# Mutating an antibody against a Vibrionaceae DUF3088 protein

The starting design is an antibody Fv, a heavy-chain and a light-chain variable domain, for which modelling finds no reliable placement on the target, a DUF3088 domain-containing protein from Vibrionaceae. All structures and outcomes here are computed, and none comes from an experiment.

Target: MKPILFVLKMPFQDEGESWICSHCALIEGAIQVNQSWEDHIDIRRIDFPKPRREVVELIGEDKQWLPVLILEDNVTLTDPIEIINYLASTFGGAKVHP

Starting design: VH: QVQLVQSGAEVKKPGSSVKVSCKASGGIIMFYDISWVRQAPGQGLEWMGWIDGYDGNTNYAQKFQGRVIITADESSNTAYMELNSLKSEDTAVYYCAKIQKSVTINKNVYTILFFDIWGQGTMVTVSS VL: DIVLTQTPLSLPVSLGDQASISCRSSQSLVDNDGNNGLHWYLQKPGQSPKLLIYKVSNRASGVPDRFSGSGSGTDFTLKISRVEAEDLGVYFCSQSDSEYRFTFGAGTKLELK

Predicted structure:
């Protein structure tokens, strides 16, 4: 089963302004640098307004914070640094520089 | 890899308070739920409470309700546990631990929680 | 609160022995999703506890194949197929409940004869 990665679709509208999510942008940048990851993970880009139905169906309503990486046994990672470093160590590629 | 690094040992008098810190290294505290667990000398493990690093909501064990305050500070990347009105029975090693969640893909609930990473522990000695 | 009862409390072994540790819960640990929230931690002398097994039978990262967990409902077992020196220490079972509270067993000390 492929890991599932949820990130916010960007840019998004909130209160009449256009925004990006800094944590999701870090992950999108890492994906761009490590394009082979797209063969190994199921990347889903989610619209900003809640409820985020695809997210809720897999991990529930309590936290719809993105980004999130869902692993086998349904373990979830939510720290974007941890997500990138997990993907790099598992599938190869560049990690987050300190 | 994420590490949790705790503040050093403390010696306290009865009736005083202690505040133990737990700093995340290699990760961002606001993405974690942080639990506090203590262990008296020669004894087992006792859960005290946890904090959601994102919204600051807390869940305290009934035994410690009213005496424990758990906080998280995003800017210092640190969680804290403060225990007030100390007694000799509070002499223990205090651990912070990161909560990991496991959910069923076809289910709508965070149902299973466990501690995947633990701090090194902070000895708190309460003596006259 | 859910009480976890571990047996034995002390388990003397020789290196290479098979070891088995029991954890019994005062209530069924099967949640509404059919999962069992029973976990095992190892605390080596002078160290903090470390995750060994989560959700009954899933080994944490870096845990060797000689560790296995089984059971359901109220009765759970941790097995070590061939005890090595690095396995010595205290084993705790733990549970998380539907209100996100935690309890621990009293611990089983695995030690050399």
């Amino acid at each position: 089963m492929k890991p599932i990665l949820f990130v916010l679709k960007m840019p998004f509208q909130d209160e009449g302004e256009s925004w990006i999510c800094s944590h999701c942008a870090l992950i999108e940048g890492a994906i761009q640098v490590n394009q082979s990851w797209e063969d190994h993970i199921d990347i889903r880009r989610i619209d900003f307004p809640k409820p985020r139905r695809e997210v809720v169906e897999l991990i529930g309503e309590d936290k719809q914070w993105l980004p999130v990486l869902i692993l086998e046994d349904n373990v979830t990672l939510t720290d974007p640094i941890e997500i990138i470093n997990y993907l790099a160590s598992t599938f190869g590629g560049a990690k987050v520089h300190p | 890899q994420v590490q949790l690094v705790q503040s050093g040992a403390e010696v306290k008098k009865p009736g005083s308070s202690v505040k133990v810190s737990c700093k995340a290294s290699g990760g961002i505290i606001m993405f974690y739920d942080i639990s506090w667990v203590r262990q008296a000398p020669g004894q087992g493990l006792e859960w005290m409470g946890w904090i959601d690093g994102y919204d600051g909501n807390t869940n305290y064990a009934q035994k410690f309700q009213g005496r424990v305050i758990i906080t998280a500070d995003e800017s210092s990347n640190t969680a804290y546990m403060e225990l007030n009105s100390l007694k000799s029975e509070d002499t223990a090693v205090y651990y912070c631990a990161k909560i990991q969640k496991s959910v069923t893909i076809n289910k709508n609930v965070y149902t299973i929680l466990f501690f995947d990473i633990w701090g090194q522990g902070t000895m708190v000695t309460v003596s006259s | 609160d859910i009480v976890l009862t571990q047996t034995p409390l002390s388990l003397p072994v020789s290196l290479g022995d098979q070891a088995s540790i029991s954890c019994r819960s005062s209530q069924s640990l099967v949640d509404n999703d059919g999962n069992n929230g029973l976990h095992w931690y190892l605390q080596k002398p002078g160290q903090s506890p470390k995750l060994l097994i989560y959700k009954v039978s899933n080994r944490a990262s870096g845990v060797p194949d000689r560790f296995s967990g089984s059971g359901s409902g109220t009765d759970f077992t941790l097995k070590i197929s061939r005890v090595e020196a690095e396995d010595l220490g205290v084993y705790f079972c733990s549970q998380s409940d539907s209100e996100y509270r935690f309890t621990f067993g009293a611990g089983t000390k695995l030690e050399l004869k």

Residues are numbered sequentially along each chain, not by an antibody scheme. Each variant is built on and compared with the incumbent, the best design so far.

## 1. Heavy-chain F31T

How does the F31T variant bind compared with the starting design?

Prediction: Much more tightly. The antibody now has a defined pose, with T31 in CDR-H1 resting against target T78 and D79 and hydrogen-bonding to T78 through its backbone. A small polar side chain probably suits this close approach to a polar loop better than a bulky ring. This variant becomes the incumbent.

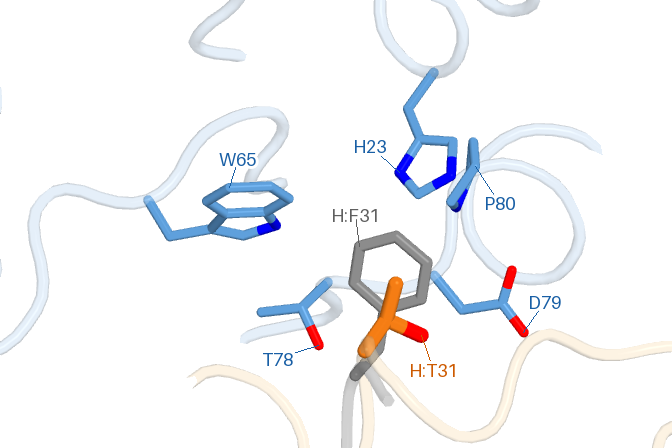
Heavy-chain F31T near target H23, W65, T78, D79 and P80, with the old side chain gray, the new one orange and target residues blue. These views use one predicted model apiece and draw its polar contacts as dashes; the text counts only contacts that most of the models share.

## 2. Heavy-chain S102V

How does S102V alter recognition of the target?

Prediction: Recognition is essentially unchanged. In CDR-H3, serine hydrogen-bonds to the backbone of target D73 and touches V75. Valine has no hydroxyl and leans on target N74 instead, which may compensate. The incumbent stays.

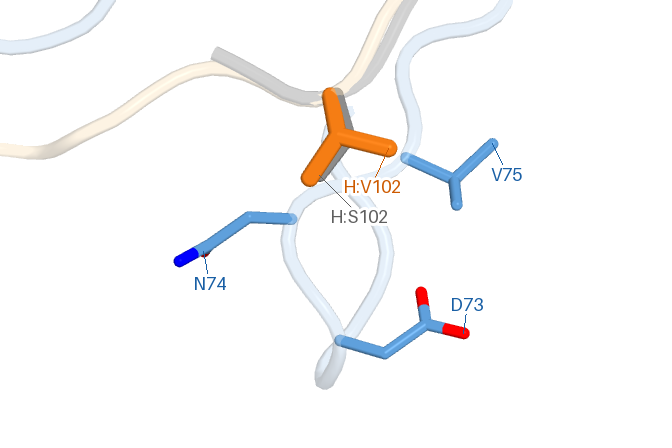
Heavy-chain S102V with target D73, N74 and V75.

## 3. Heavy-chain Q100P

Can Q100P be ordered without losing binding?

Prediction: No, binding likely drops sharply. Q100 in CDR-H3 lies against target V75, and with proline the complex has no dependable pose. Proline restricts the backbone and removes its amide hydrogen, so it may distort the loop where it meets the target's strand. Q100 is kept.

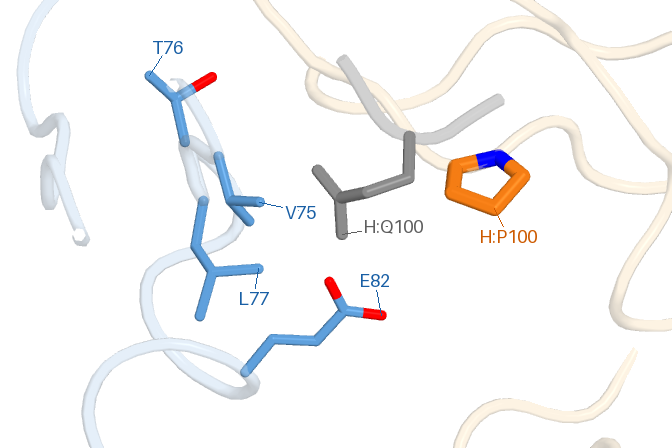
Heavy-chain Q100P with target V75, T76, L77 and E82.

## 4. Heavy-chain K101R

Does the K101R variant gain or lose affinity?

Prediction: It gains affinity. Both residues form a backbone-to-backbone hydrogen bond from CDR-H3 to target T76, and both put a positive charge near target K63. Arginine also packs against K63, and its flat group with more dispersed charge may tolerate that neighbour better. K101R joins the incumbent.

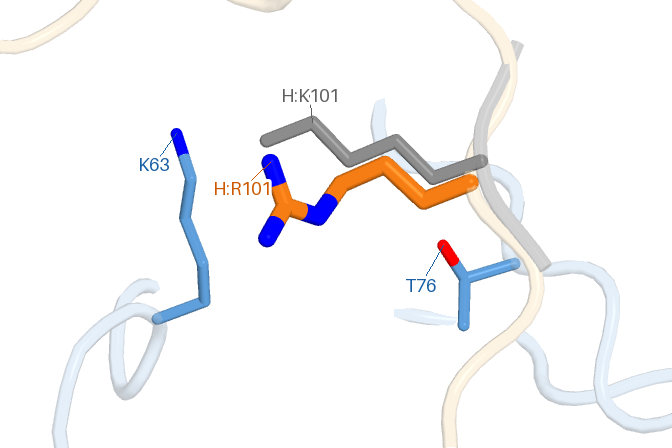
Heavy-chain K101R with target K63 and T76.

## 5. Heavy-chain Y54S and V103F

Is Y54S with V103F a gain or a loss for binding?

Prediction: Seemingly a loss. Serine in CDR-H2 still touches target W65 but offers less surface than tyrosine. In CDR-H3, phenylalanine keeps valine's contacts with target I59 and T76 and its backbone bonding to N74, while adding packing against L58, I70 and N74. Either the lost ring or crowding by the new one could be responsible. Neither mutation is kept.

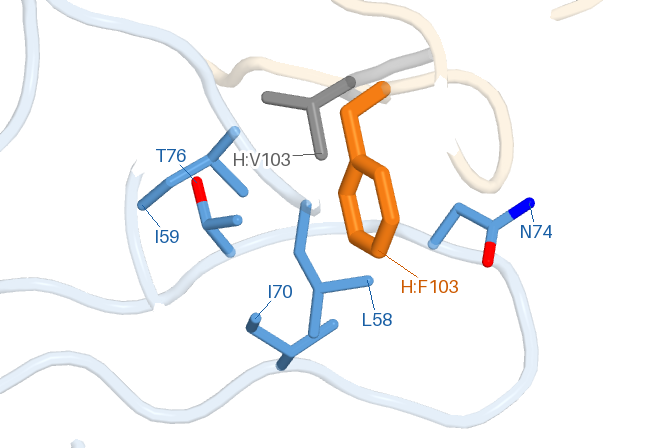
Heavy-chain V103F with target L58, I59, I70, N74 and T76.

## 6. Heavy-chain V109P

Is binding stronger or weaker with V109P?

Prediction: Neither; about equal. At this CDR-H3 position, neither valine nor proline holds a lasting contact with the target. Heavy-chain I105 newly touches target L58, without evident benefit. The incumbent stands.

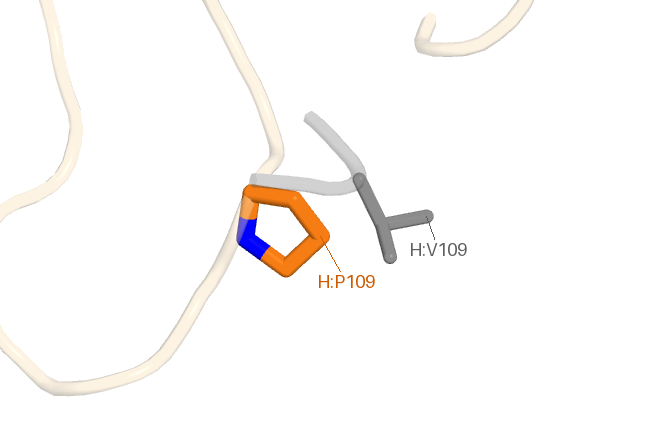
Heavy-chain V109P, with no target residue near enough to draw.

## 7. Heavy-chain N57K

How does the N57K variant bind compared with the incumbent?

Prediction: About as the incumbent does. This CDR-H2 position does not engage the target with either side chain, so the added charge apparently has no partner. N57 remains.

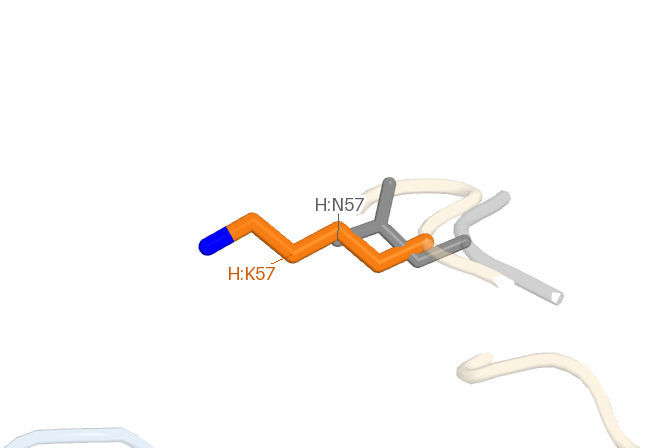
Heavy-chain N57K, with no target residue within drawing range.

## 8. Heavy-chain K98R and D116E

How do K98R and D116E together alter recognition?

Prediction: Recognition worsens. At the base of CDR-H3, arginine preserves lysine's salt bridge to target E82, while glutamate no longer sits near that like charge as aspartate does. Heavy-chain V2, D55 and V109 also pick up contacts with target E82, W65 and E57, respectively. These changes look favorable and do not explain the loss. The pair is dropped.

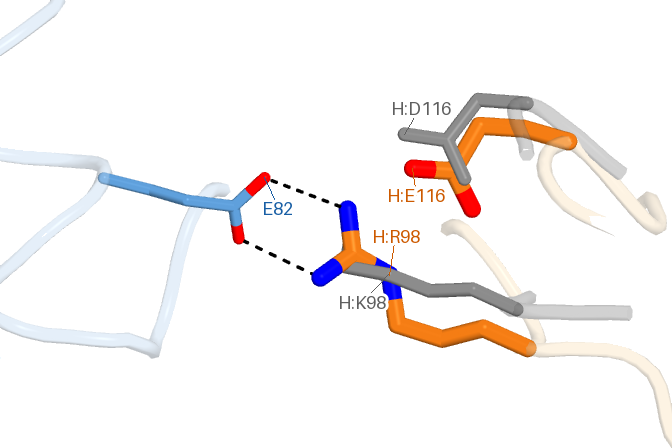
Heavy-chain K98R and D116E with target E82.

## 9. Heavy-chain Y54L and S102G

Can Y54L with S102G be ordered without losing binding?

Prediction: No, binding likely falls steeply. No reliable pose remains. Leucine replaces the ring touching target W65, and glycine removes the side chain that meets D73 and V75. Since valine is tolerated at 102, the missing hydroxyl alone is an unlikely cause. Glycine's flexibility or leucine's shape may be at fault, and neither is adopted.

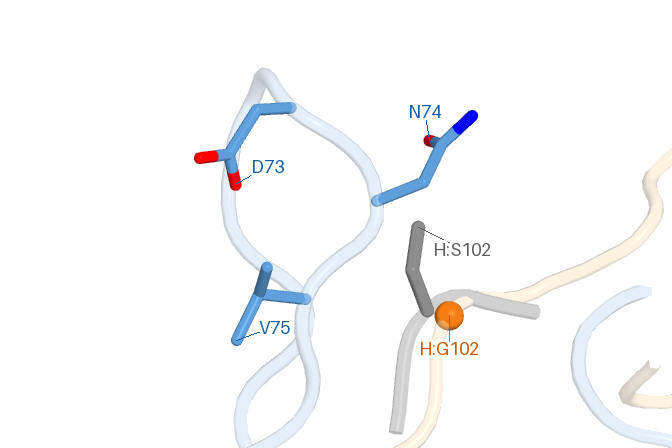
Heavy-chain S102G with target D73, N74 and V75.

## 10. Heavy-chain I28M

Does the I28M variant gain or lose affinity?

Prediction: It loses affinity. I28 in CDR-H1 nestles against target H23, D79, P80 and I81. Methionine retains the backbone hydrogen bond to D79 but stops packing on that residue, although heavy-chain M30 now reaches target H23. The compact, branched isoleucine probably fits this patch better, and it stays.

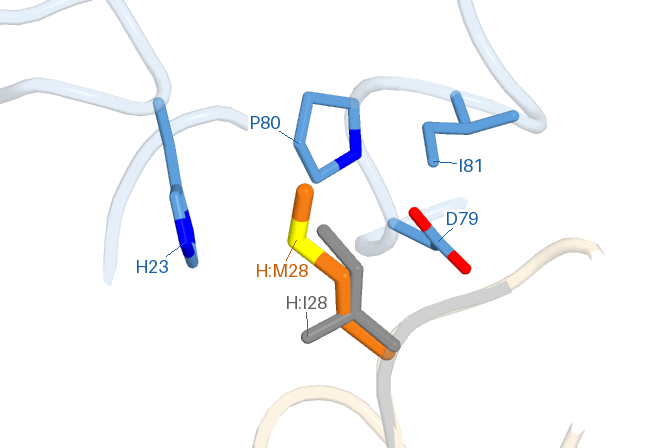
Heavy-chain I28M with target H23, D79, P80 and I81.

## 11. Heavy-chain Y32E and R101M

Is Y32E with R101M a gain or a loss for binding?

Prediction: Seemingly a large loss. The model no longer settles on a pose. Y32 in CDR-H1 packs against and hydrogen-bonds to target D79, which glutamate might repel. Methionine removes a like charge near target K63, but also the arginine that improved on lysine. Their effects cannot be separated, and both are discarded.

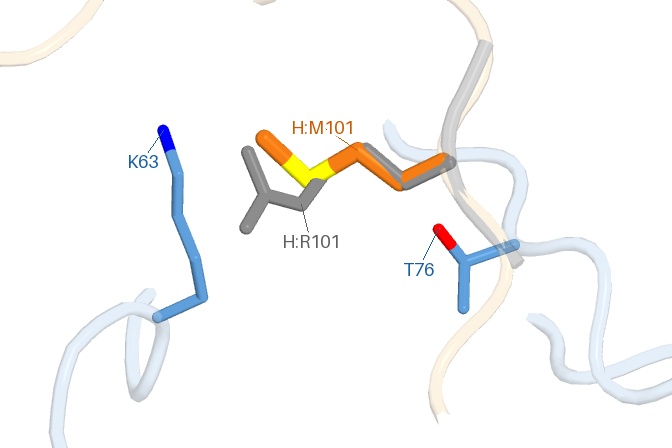
Heavy-chain R101M, overlaid on the earlier design's pose, with target K63 and T76.

## 12. Heavy-chain Y54H and T111S

Is binding stronger or weaker with Y54H and T111S?

Prediction: Stronger. Histidine maintains the contact with target W65 using a smaller ring. In CDR-H3, serine just grazes target I59, where threonine has no persistent contact. The results with serine and leucine at 54 fit a preference for an aromatic residue, but every substitution there comes with a second mutation, so credit is uncertain. Both enter the incumbent.

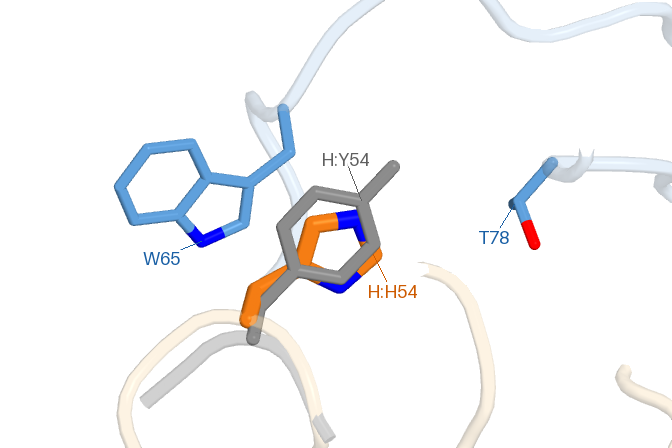
Heavy-chain Y54H with target W65 and T78.

## 13. Heavy-chain T31M and V109P

How does the variant with T31M and V109P bind compared with the incumbent?

Prediction: More weakly. Methionine keeps threonine's backbone bond to target T78 and its packing on D79, and spreads onto H23, T78 and P80. Proline now meets target I59 and G60, and heavy-chain D55 touches W65. V109P alone was neutral in an earlier incumbent, which points tentatively to T31M. Neither is retained.

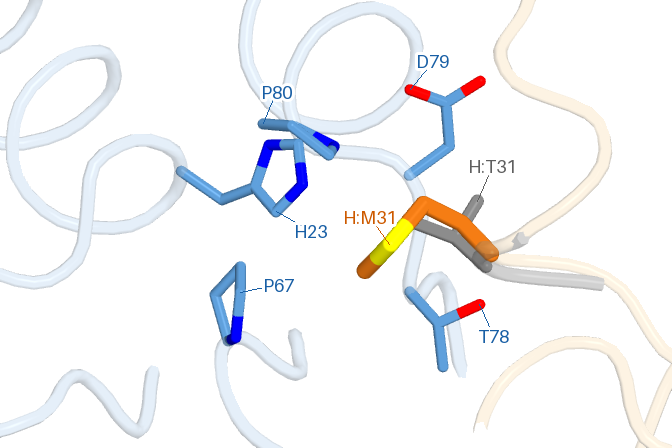
Heavy-chain T31M with target H23, P67, T78, D79 and P80.

## 14. Heavy-chain T31M

How does T31M alone alter recognition?

Prediction: Recognition worsens. Methionine makes the same broader contacts, and heavy-chain D55 again touches target W65, so the loss does not require proline at 109. With both phenylalanine and methionine faring worse than threonine, this site appears to prefer a small polar residue to a large hydrophobic one. T31 stays.

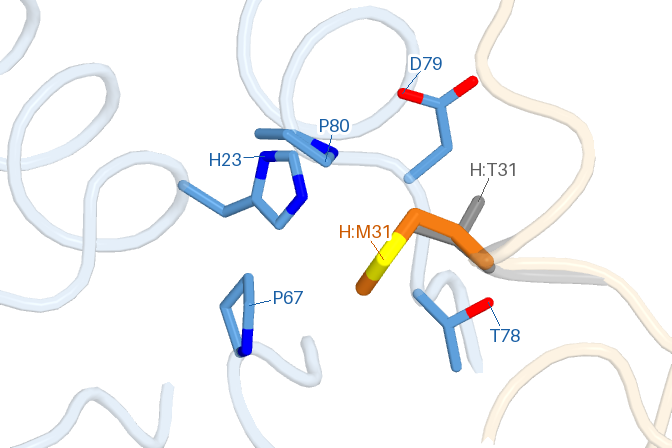
Heavy-chain T31M alone, beside target H23, P67, T78, D79 and P80.

## 15. Heavy-chain I105K

Can I105K be ordered without losing binding?

Prediction: Yes, binding should hold steady. This CDR-H3 position trades isoleucine's contact with target L58 for lysine's with N74. Tolerance of such different side chains suggests a peripheral site. The incumbent is unchanged.

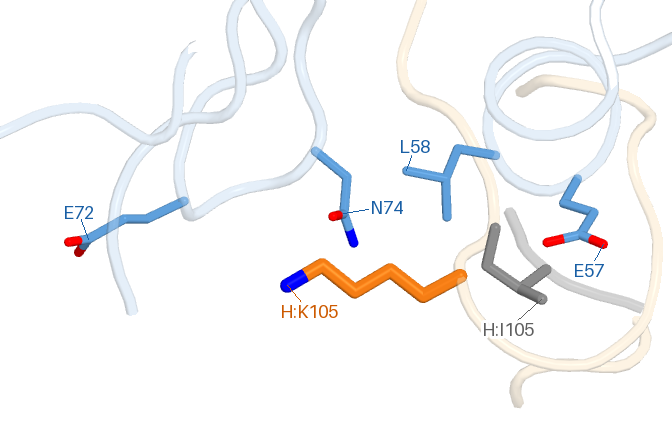
Heavy-chain I105K with target E57, L58, E72 and N74.

## 16. Heavy-chain N108P and light-chain D31N

Does this double variant gain or lose affinity?

Prediction: It gains affinity. Neither position, in CDR-H3 and CDR-L1 respectively, contacts the target steadily before or after. Elsewhere, heavy-chain K107 gains a salt bridge to target E57, and heavy-chain D55 touches W65. Heavy-chain R101 hydrogen-bonds to the backbone of target I59, and its charge is no longer close to that of K63. Proline may reshape CDR-H3, or removing a negative charge may help near an acidic surface; neither is tested alone. Both are carried forward.

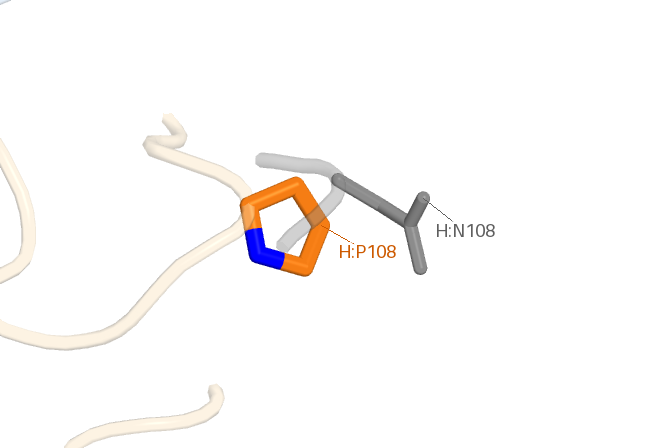
Heavy-chain N108P, with no target residue close enough to show.

## 17. Heavy-chain G27P and Q100H

Is G27P with Q100H a gain or a loss for binding?

Prediction: Seemingly a heavy loss. The antibody has no convincing placement. G27 in CDR-H1 only brushes target D79 and I81, but proline could bend the backbone beside heavy-chain I28. Histidine may fit poorly where glutamine meets target V75. Either could be responsible, and the incumbent remains.

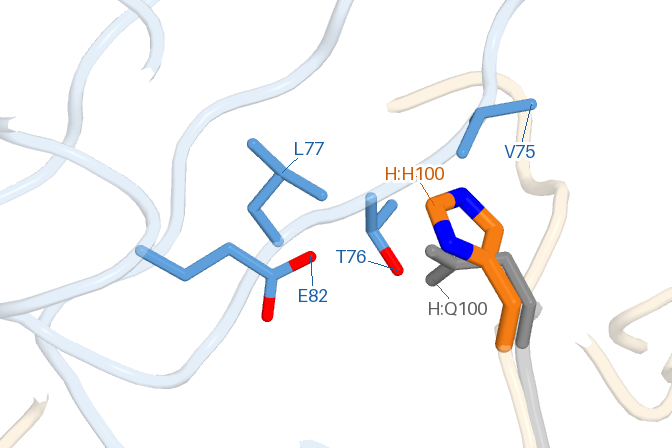
Heavy-chain Q100H, overlaid on the earlier design's pose, with target V75, T76, L77 and E82.

## What the predictions favor

The best design is variant 16, carrying heavy-chain F31T, Y54H, K101R, N108P and T111S and light-chain D31N. It has a confidently modelled interface and is predicted to bind far better than the start.

Final design: VH: QVQLVQSGAEVKKPGSSVKVSCKASGGIIMTYDISWVRQAPGQGLEWMGWIDGHDGNTNYAQKFQGRVIITADESSNTAYMELNSLKSEDTAVYYCAKIQRSVTINKPVYSILFFDIWGQGTMVTVSS VL: DIVLTQTPLSLPVSLGDQASISCRSSQSLVNNDGNNGLHWYLQKPGQSPKLLIYKVSNRASGVPDRFSGSGSGTDFTLKISRVEAEDLGVYFCSQSDSEYRFTFGAGTKLELK

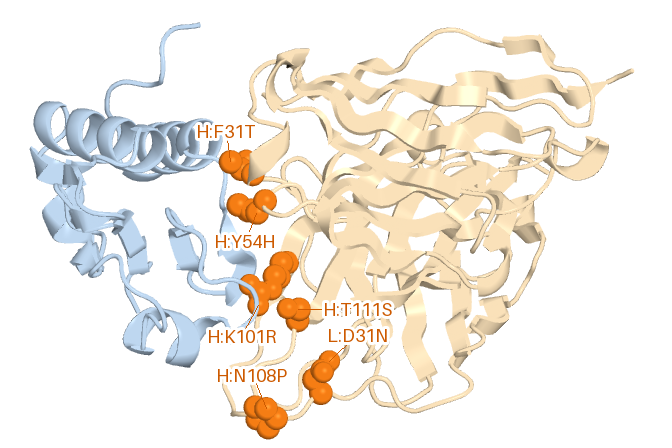
The final complex, with the target pale blue, the antibody pale orange and side chains that differ from the start as orange spheres.

In CDR-H1, the predictions favor branched, hydrophobic I28 against target H23 and D79 to I81, small polar T31 beside T78, and Y32 hydrogen-bonding to D79.

CDR-H3 runs along the target's strand, with heavy-chain R101 and V103 pairing their backbones with target T76 and N74. Arginine is preferred to lysine at 101. Heavy-chain Q100 and S102 cover target V75, although valine also serves at 102, and heavy-chain V103 and V109 supply hydrophobic contact around target I59. Light-chain Y54 and K55 hydrogen-bond to target D73.

Complementary charges surround these contacts: heavy-chain D33 and D52 pair with target K63, heavy-chain K98 with E82, and heavy-chain K107 with E57. A ring at heavy-chain 54 seems to suit target W65.

In the heavy chain, the predictions disfavor large hydrophobic residues at 31, methionine at 28 and proline at 100. Acid at 32, phenylalanine at 103, glycine at 102 and proline at 27 are suspect, though seen only in pairs. A wider contact surface is not enough: this target appears to reward compact side chains that let the loops lie close against it.